Client: This site features a histidine, the kind of residue HPt domains use to relay phosphate. The target is an HPt domain-containing protein from Bacteroidota, and the binder is a nanobody, numbered sequentially along its chain.

Target: MEHYKHINVELLNEVVDGSKELIRDLAEMFFNQAPIFSLQLDELNSKKDFVALGKLAHKIKGSVSTLGMDKIASKMKELETIAKQGLDQEKYPELIQYFKTTSKDAMVELNDLLKRL

Starting nanobody: QVQLVESGGGLVQAGGSLRLSCAASGYTLDDFLVGWFRQAPGKEREGVAAMLLIMDFTLYADSVKGRFTISRDKGKNTVYLQMDSLKPEDTATYYCAAIDLGGGRGGWSHWGQGTQVTVSS

Folding the sequences together gives this model.
Amino acid sequence: MEHYKHINVELLNEVVDGSKELIRDLAEMFFNQAPIFSLQLDELNSKKDFVALGKLAHKIKGSVSTLGMDKIASKMKELETIAKQGLDQEKYPELIQYFKTTSKDAMVELNDLLKRL
Amino acid sequence: QVQLVESGGGLVQAGGSLRLSCAASGYTLDDFLVGWFRQAPGKEREGVAAMLLIMDFTLYADSVKGRFTISRDKGKNTVYLQMDSLKPEDTATYYCAAIDLGGGRGGWSHWGQGTQVTVSS
């Protein structure tokens, strides 16, 4: 069993019901979307559009949850909650940076997982 | 809790089409991964198609790619499985299921009662 820092393989296998094809499809979705999410998070924070920032965090949370990325999902839940209320704005850059950095690390792990399929 | 009700099953000739519906009540499906599964007599249940509703992202088993299409009607809180070019091996009970992505508990925890699809040769 592979031990990853950012991917809960047990949860991911449950989501895809052991289907290697579905794991690949979910991984491709994330490879394509993570860089876009990163740019959008920066843009919405810079515009101070915090309602939209919270909605984007919600979308990211849902997306990474299917891949068993529990820590990223937790941080995006935090961002969603505070951004929708306009609270703790000083935390937004660090939560966004966490996503940007950690999503890249998660993509490396996901790529490794795909090679072992 | 979300409740899922399938409909649209029936008997159809090989090469024909059916559209299955999965209507949800209790919650909107936007925070869910919704999937279609099937189980033929004597076989294990298998995933057929799924949709990550917040992204409108679709997933298909290889055996149905190009023949089946999952879609949704946001206004009716309903997910569909359009099944074209049906084959006798598609005969099964089809189930709608969902994962609550916001609920913190993994896995397919919400299941409908199933609808029968029979494809005659």

Consultant: Every structure and binding effect here is a computed estimate, which only experiments could confirm.

Client: In the binder's CDR3, Leu101 rests against target Gly62 and Thr66. What does L101Y do?

Consultant: It is predicted to weaken binding, so leucine stays. Tyrosine touches target Ser65 and Thr66 but leaves Gly62, suggesting that the ring fits less closely over this glycine.

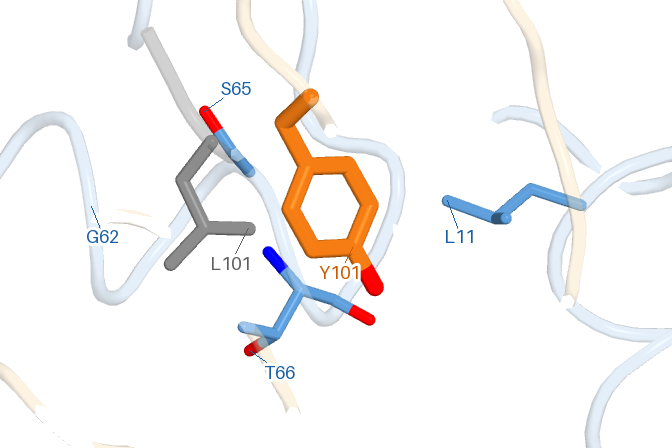
L101Y near target Gly62, Ser65 and Thr66, with the old side chain gray, the new one orange and target residues blue. Throughout, dashed lines are the polar contacts of just the one model drawn; the text goes by what most predictions agree on, which may be fewer bonds.

Client: In CDR2, Ile54 touches target Lys59, while Met55 meets target Gln33, Phe37 and Lys59. How about I54Y+M55H?

Consultant: That is a large predicted loss, and the pair is dropped. The variant has no reliable placement on the target. Rigid, more polar rings may fit poorly here, but either edit could be responsible.

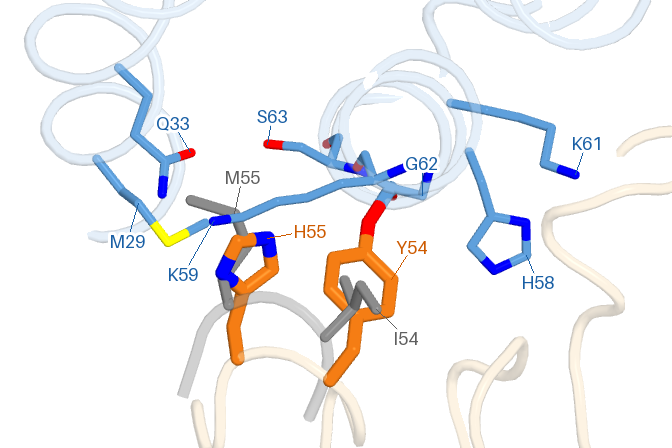
I54Y+M55H near target Gln33, His58 and Lys59.

Client: Binder Phe57 lies against target Asp25, Leu26 and Met29, and binder Gly107 grazes target Glu14. What about F57R+G107A?

Consultant: This variant is predicted to bind much worse, so neither edit stays. Its contacts are uncertain. Arginine may suit the partly nonpolar patch poorly, or alanine may restrict the CDR3 loop.

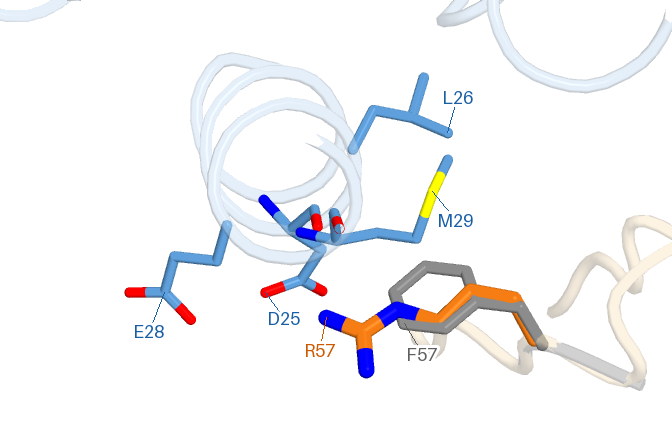
F57R, laid onto the earlier design's pose, near target Asp25, Leu26 and Met29.

Client: Trp108 in CDR3 hydrogen-bonds to the backbone of target Val15. And W108L?

Consultant: It is expected to hurt greatly, and tryptophan remains. No dependable binding arrangement emerges. Leucine lacks both the broad ring and its hydrogen-bond donor, and either could matter.

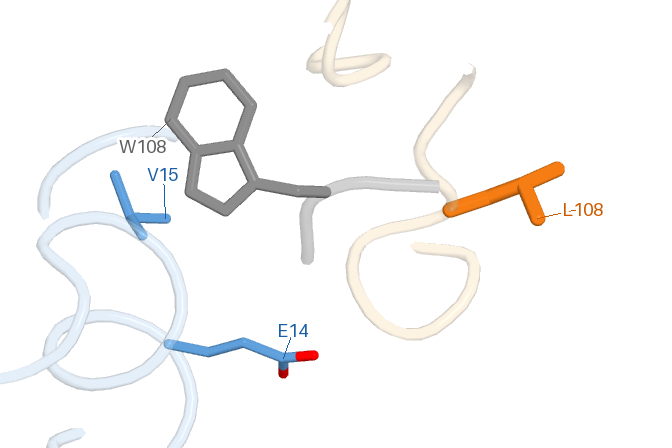
W108L, laid onto the earlier design's pose, beside target Glu14 and Val15.

Client: Neither Asp100 nor Gly104 in CDR3 touches the target consistently. What comes of D100N+G104F?

Consultant: Predicted binding is about the same, so the parent sequence, our best so far, stands. Binder Phe104 reaches target Leu11, while Asn100 still has no steady partner. An added hydrophobic contact apparently need not bring a net benefit.

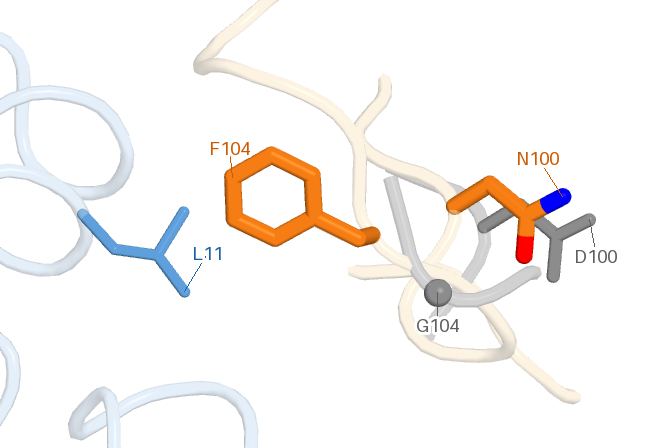
D100N+G104F with target Leu11.

Client: Leu52 in CDR2 sits against target Thr66. How does L52Q fare?

Consultant: It is predicted to weaken binding sharply and is set aside. The complex cannot be modelled with confidence. A polar amide may be costly to bury where leucine sits.

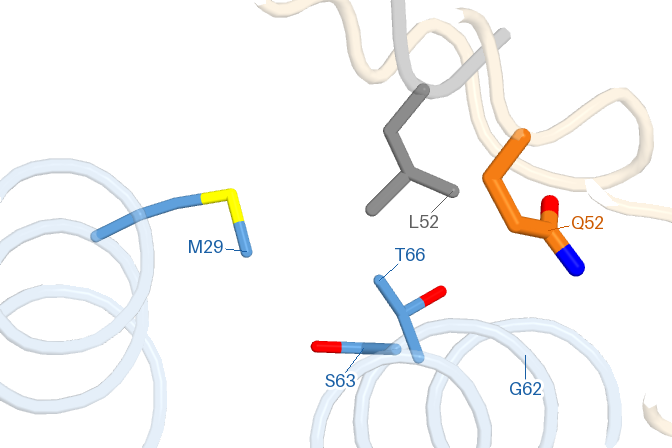
L52Q near target Met29, Ser63 and Thr66.

Client: And L52I, at that same contact with target Thr66?

Consultant: A predicted gain, so L52I enters the parent sequence. Isoleucine keeps Thr66 and also meets target Met29. Branching nearer the backbone probably gives a closer fit while keeping the position nonpolar.

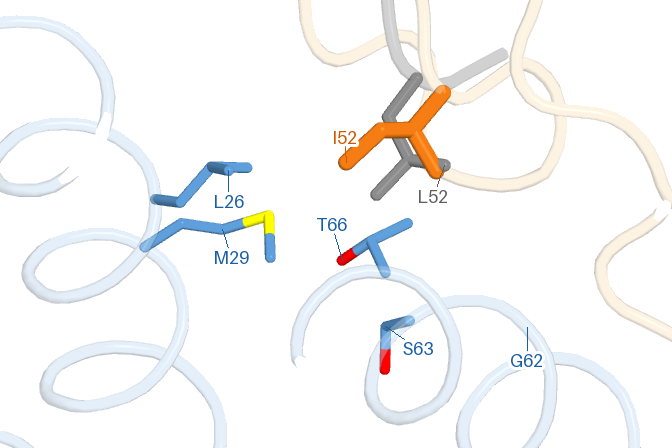
L52I near target Leu26, Met29 and Thr66.

Client: Binder Leu101 now touches target Gly62, Ser65 and Thr66, and its backbone hydrogen-bonds to Ser65. What does L101Y do in this setting?

Consultant: It is again predicted to bind worse, and leucine stays. Tyrosine touches Ser65 and Thr66 and hydrogen-bonds to Thr66, but loses the backbone bond. Both it and binder Ile54 lose contact with target Gly62, so the bulkier ring may hold the surfaces apart.

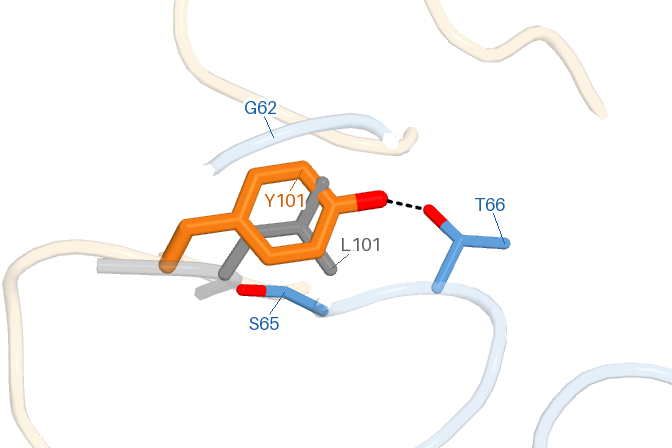
L101Y beside target Gly62, Ser65 and Thr66.

Client: Leu59 in CDR2 contacts target Leu22 and Leu26. What happens with L59V?

Consultant: The predicted loss is large, so the edit is dropped. Valine touches target Leu22 and Asp25 but misses Leu26, probably for lack of reach. Nearby, binder Met55 replaces Ile52 against target Met29, and binder Ile54 leaves target Gly62.

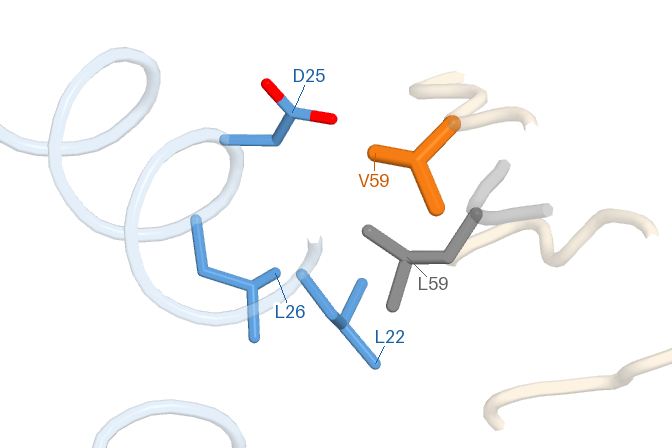
L59V beside target Leu22, Asp25 and Leu26.

Client: Binder Met55 sits among target Gln33, Phe37, Lys59 and Ser63. What about M55A?

Consultant: That is expected to hurt badly, and methionine is retained. The variant's position on the target is uncertain. Alanine presumably leaves empty a space that the long, flexible methionine fills.

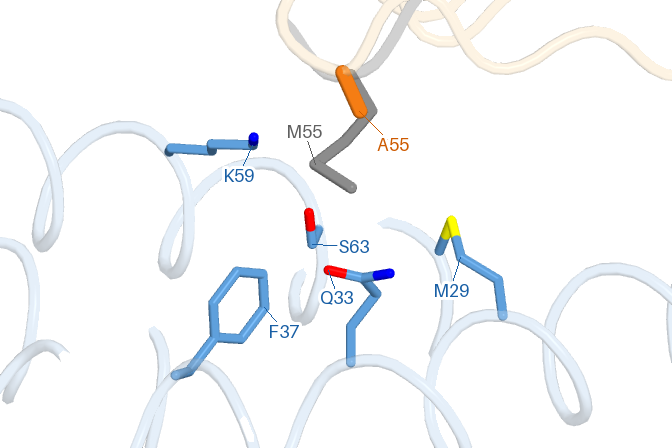
M55A among target Gln33, Phe37, Lys59 and Ser63.

Client: Gly102 in CDR3 has no lasting target contact. What does G102Y do?

Consultant: It is predicted to strengthen binding and joins L52I in the parent sequence. Tyrosine lies against target His58, Lys61 and Gly62 and hydrogen-bonds to the backbones of His58 and Gly62, while its own backbone bonds to Lys61. The benefit likely comes from combining ring packing with polar bonds.

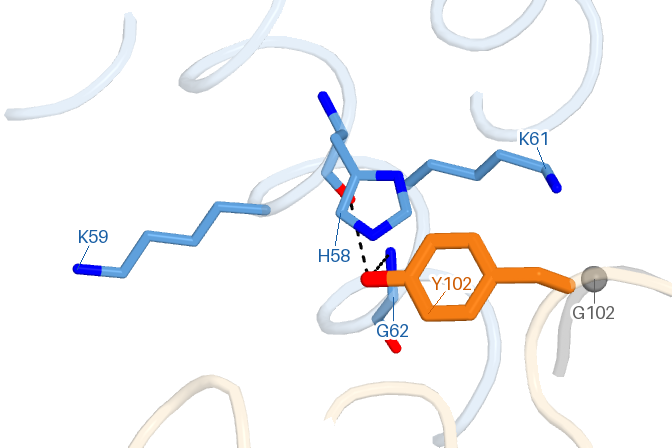
G102Y beside target His58, Lys61 and Gly62.

Client: L59M+Y102W replaces that tyrosine along with binder Leu59, which now touches target Leu22, Asp25 and Leu26. How does it compare?

Consultant: It is predicted to bind far worse, and neither edit is kept. Methionine holds the same partners, but tryptophan only touches target His58 and Lys61, without tyrosine's hydrogen bonds. Binder Leu101 loses its bond to target Ser65, and target Met29 trades binder Ile52 for Met55. The lost bonds could explain it, though the edits' effects cannot be separated.

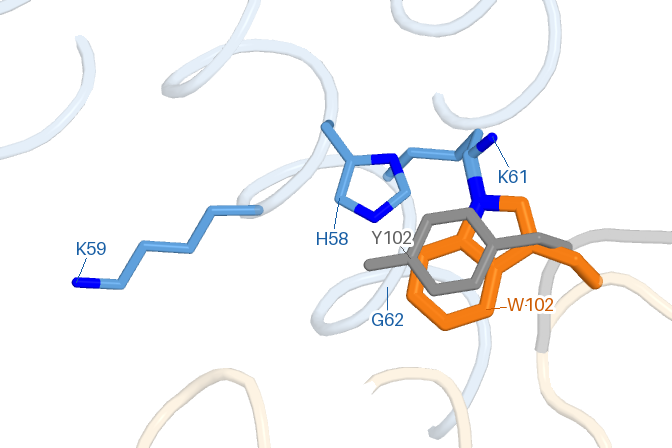
Y102W beside target His58, Lys61 and Gly62.

Client: Asp31 in CDR1 hydrogen-bonds to target His58, and binder Leu101 covers target Gly62, Ser65 and Thr66. What of D31E+L101T?

Consultant: A large predicted loss leaves the parent sequence as it is. Glutamate touches His58 without the hydrogen bond. Threonine keeps the contact and backbone bond with Ser65 but gives up Gly62 and Thr66. Either the longer acid or the reduced nonpolar surface could be responsible.

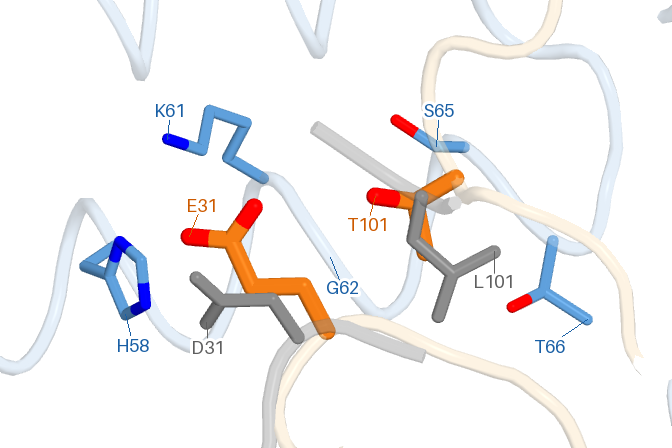
D31E+L101T near target His58, Gly62, Ser65 and Thr66.

Client: In CDR3, Gly107 just brushes target Leu11 and Glu14, and Ser109 has no steady partner. What about G107R+S109D?

Consultant: The pair is expected to help, and both edits are carried forward. Arginine forms salt bridges with target Glu10 and Glu14 and lies along Leu11 and Glu14. Binder Trp108 gains a backbone hydrogen bond to Glu14, while binder Asp109 makes no consistent contact. Charge pairing is a plausible contributor, but neither edit can take sole credit.

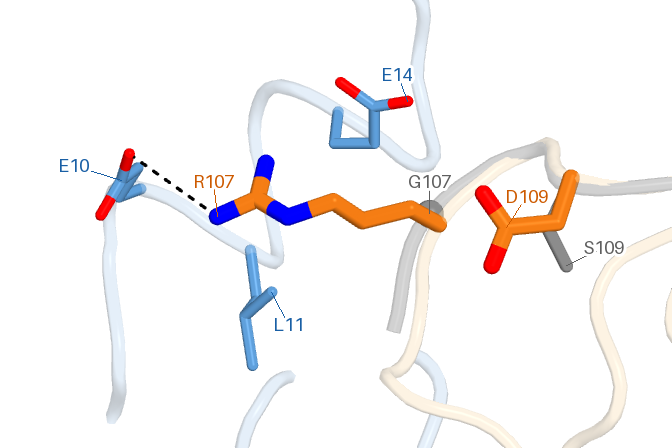
G107R+S109D near target Glu10, Leu11 and Glu14.

Client: Binder Gly106 skims target Leu11, Glu14 and Val15. How does G106I fare?

Consultant: Predicted binding hardly changes, so glycine stays. Isoleucine settles against Leu11, but binder Arg107 loses its salt bridges. The effects may cancel, or those bridges may be worth less than they appear.

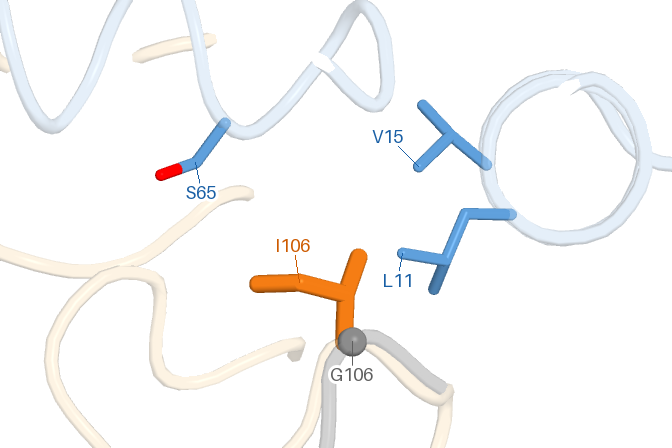
G106I near target Leu11, Val15 and Ser65.

Client: Binder Phe57 now touches target Met29, and binder Arg107 pairs with target Glu10 and Glu14. What does F57H+R107G do?

Consultant: It is predicted to bind about equally well, and the parent sequence is unchanged. Histidine keeps Met29 and hydrogen-bonds to target Asp25. Glycine gives up the salt bridges, but binder Arg105 now pairs with Glu14. These new contacts may compensate for removing Arg107.

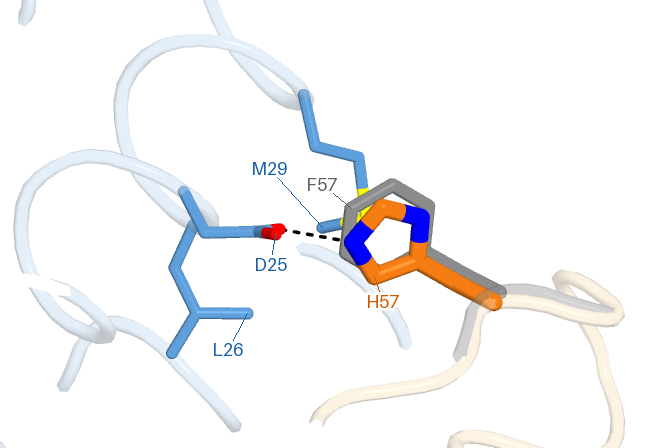
F57H beside target Asp25, Leu26 and Met29.

Client: Binder Leu101 still covers target Gly62, Ser65 and Thr66, with backbone bonds to target Lys61 and Ser65. And L101S?

Consultant: It is predicted to weaken binding greatly, so leucine remains. No trustworthy placement emerges. Serine could in principle make the same backbone bonds, which suggests that leucine's nonpolar side chain is what seats the loop.

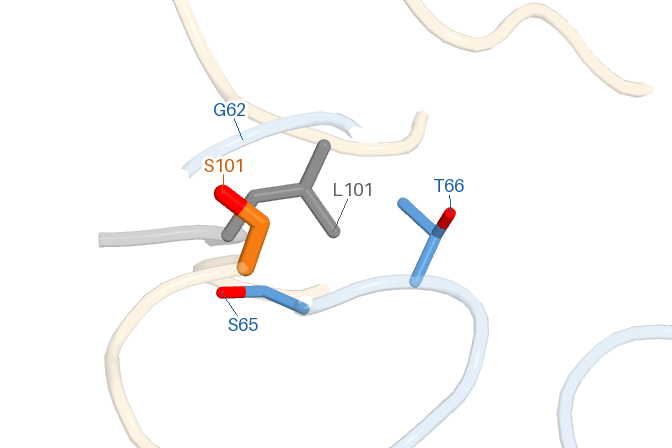
L101S beside target Gly62, Ser65 and Thr66.

Client: Binder Asp31 bonds to target His58, and binder Leu59 meets target Leu22, Asp25 and Leu26. What about D31K+L59Y?

Consultant: This variant is predicted to bind much worse and is dropped. Its contacts are too uncertain to explain why. Lysine cannot accept a hydrogen bond as aspartate does, and tyrosine may crowd the target leucines, but both explanations are conjecture.

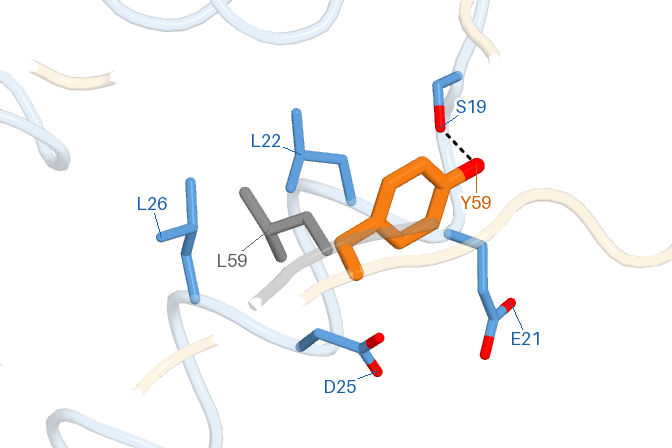
L59Y near target Leu22, Asp25 and Leu26.

Client: Which design comes out best overall?

Consultant: The one carrying L52I+G102Y+G107R+S109D. It is predicted to bind far better than the starting nanobody, and its interface is modelled with confidence.

Final nanobody: QVQLVESGGGLVQAGGSLRLSCAASGYTLDDFLVGWFRQAPGKEREGVAAMILIMDFTLYADSVKGRFTISRDKGKNTVYLQMDSLKPEDTATYYCAAIDLYGGRGRWDHWGQGTQVTVSS

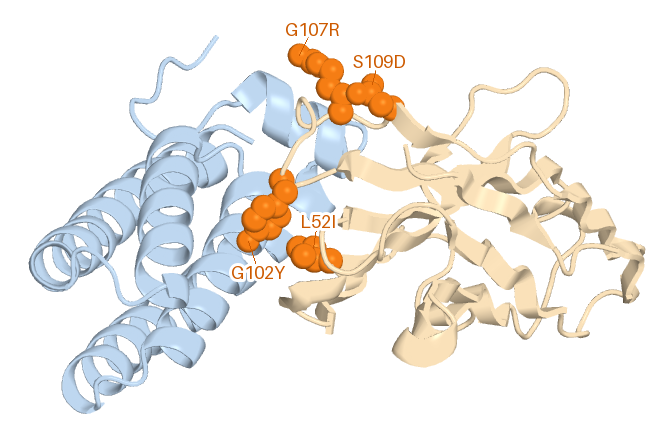
The whole final complex, with the target pale blue, the binder pale orange and side chains that differ from the start as orange spheres.

Client: So what does this target want from a binder?

Consultant: The predictions favor closely fitted nonpolar side chains at the core. In CDR2, that means isoleucine at 52 against target Met29 and Thr66, methionine at 55 reaching target Phe37, and leucine at 59 against target Leu22 and Leu26. In CDR3, leucine at 101 suits the surface over target Gly62, Ser65 and Thr66.

Around that core, they favor aromatic residues that also hydrogen-bond: binder Tyr102 beside target His58, and binder Trp108 by target Glu14 and Val15. Binder Asp31 seems worth keeping for its bond to His58, although it changes only in paired edits. Binder Arg107 with Asp109 is favored near the target's Glu10 and Glu14, though the particular salt bridges look replaceable. At binder position 57, a ring against target Met29 appears suitable, with histidine tolerated alongside R107G.

The predictions argue against glutamine at binder position 52, shorter side chains at 55 or 59, tyrosine or a small polar residue at 101, and leucine at 108. Extra hydrophobic contact with target Leu11 brings no clear predicted gain.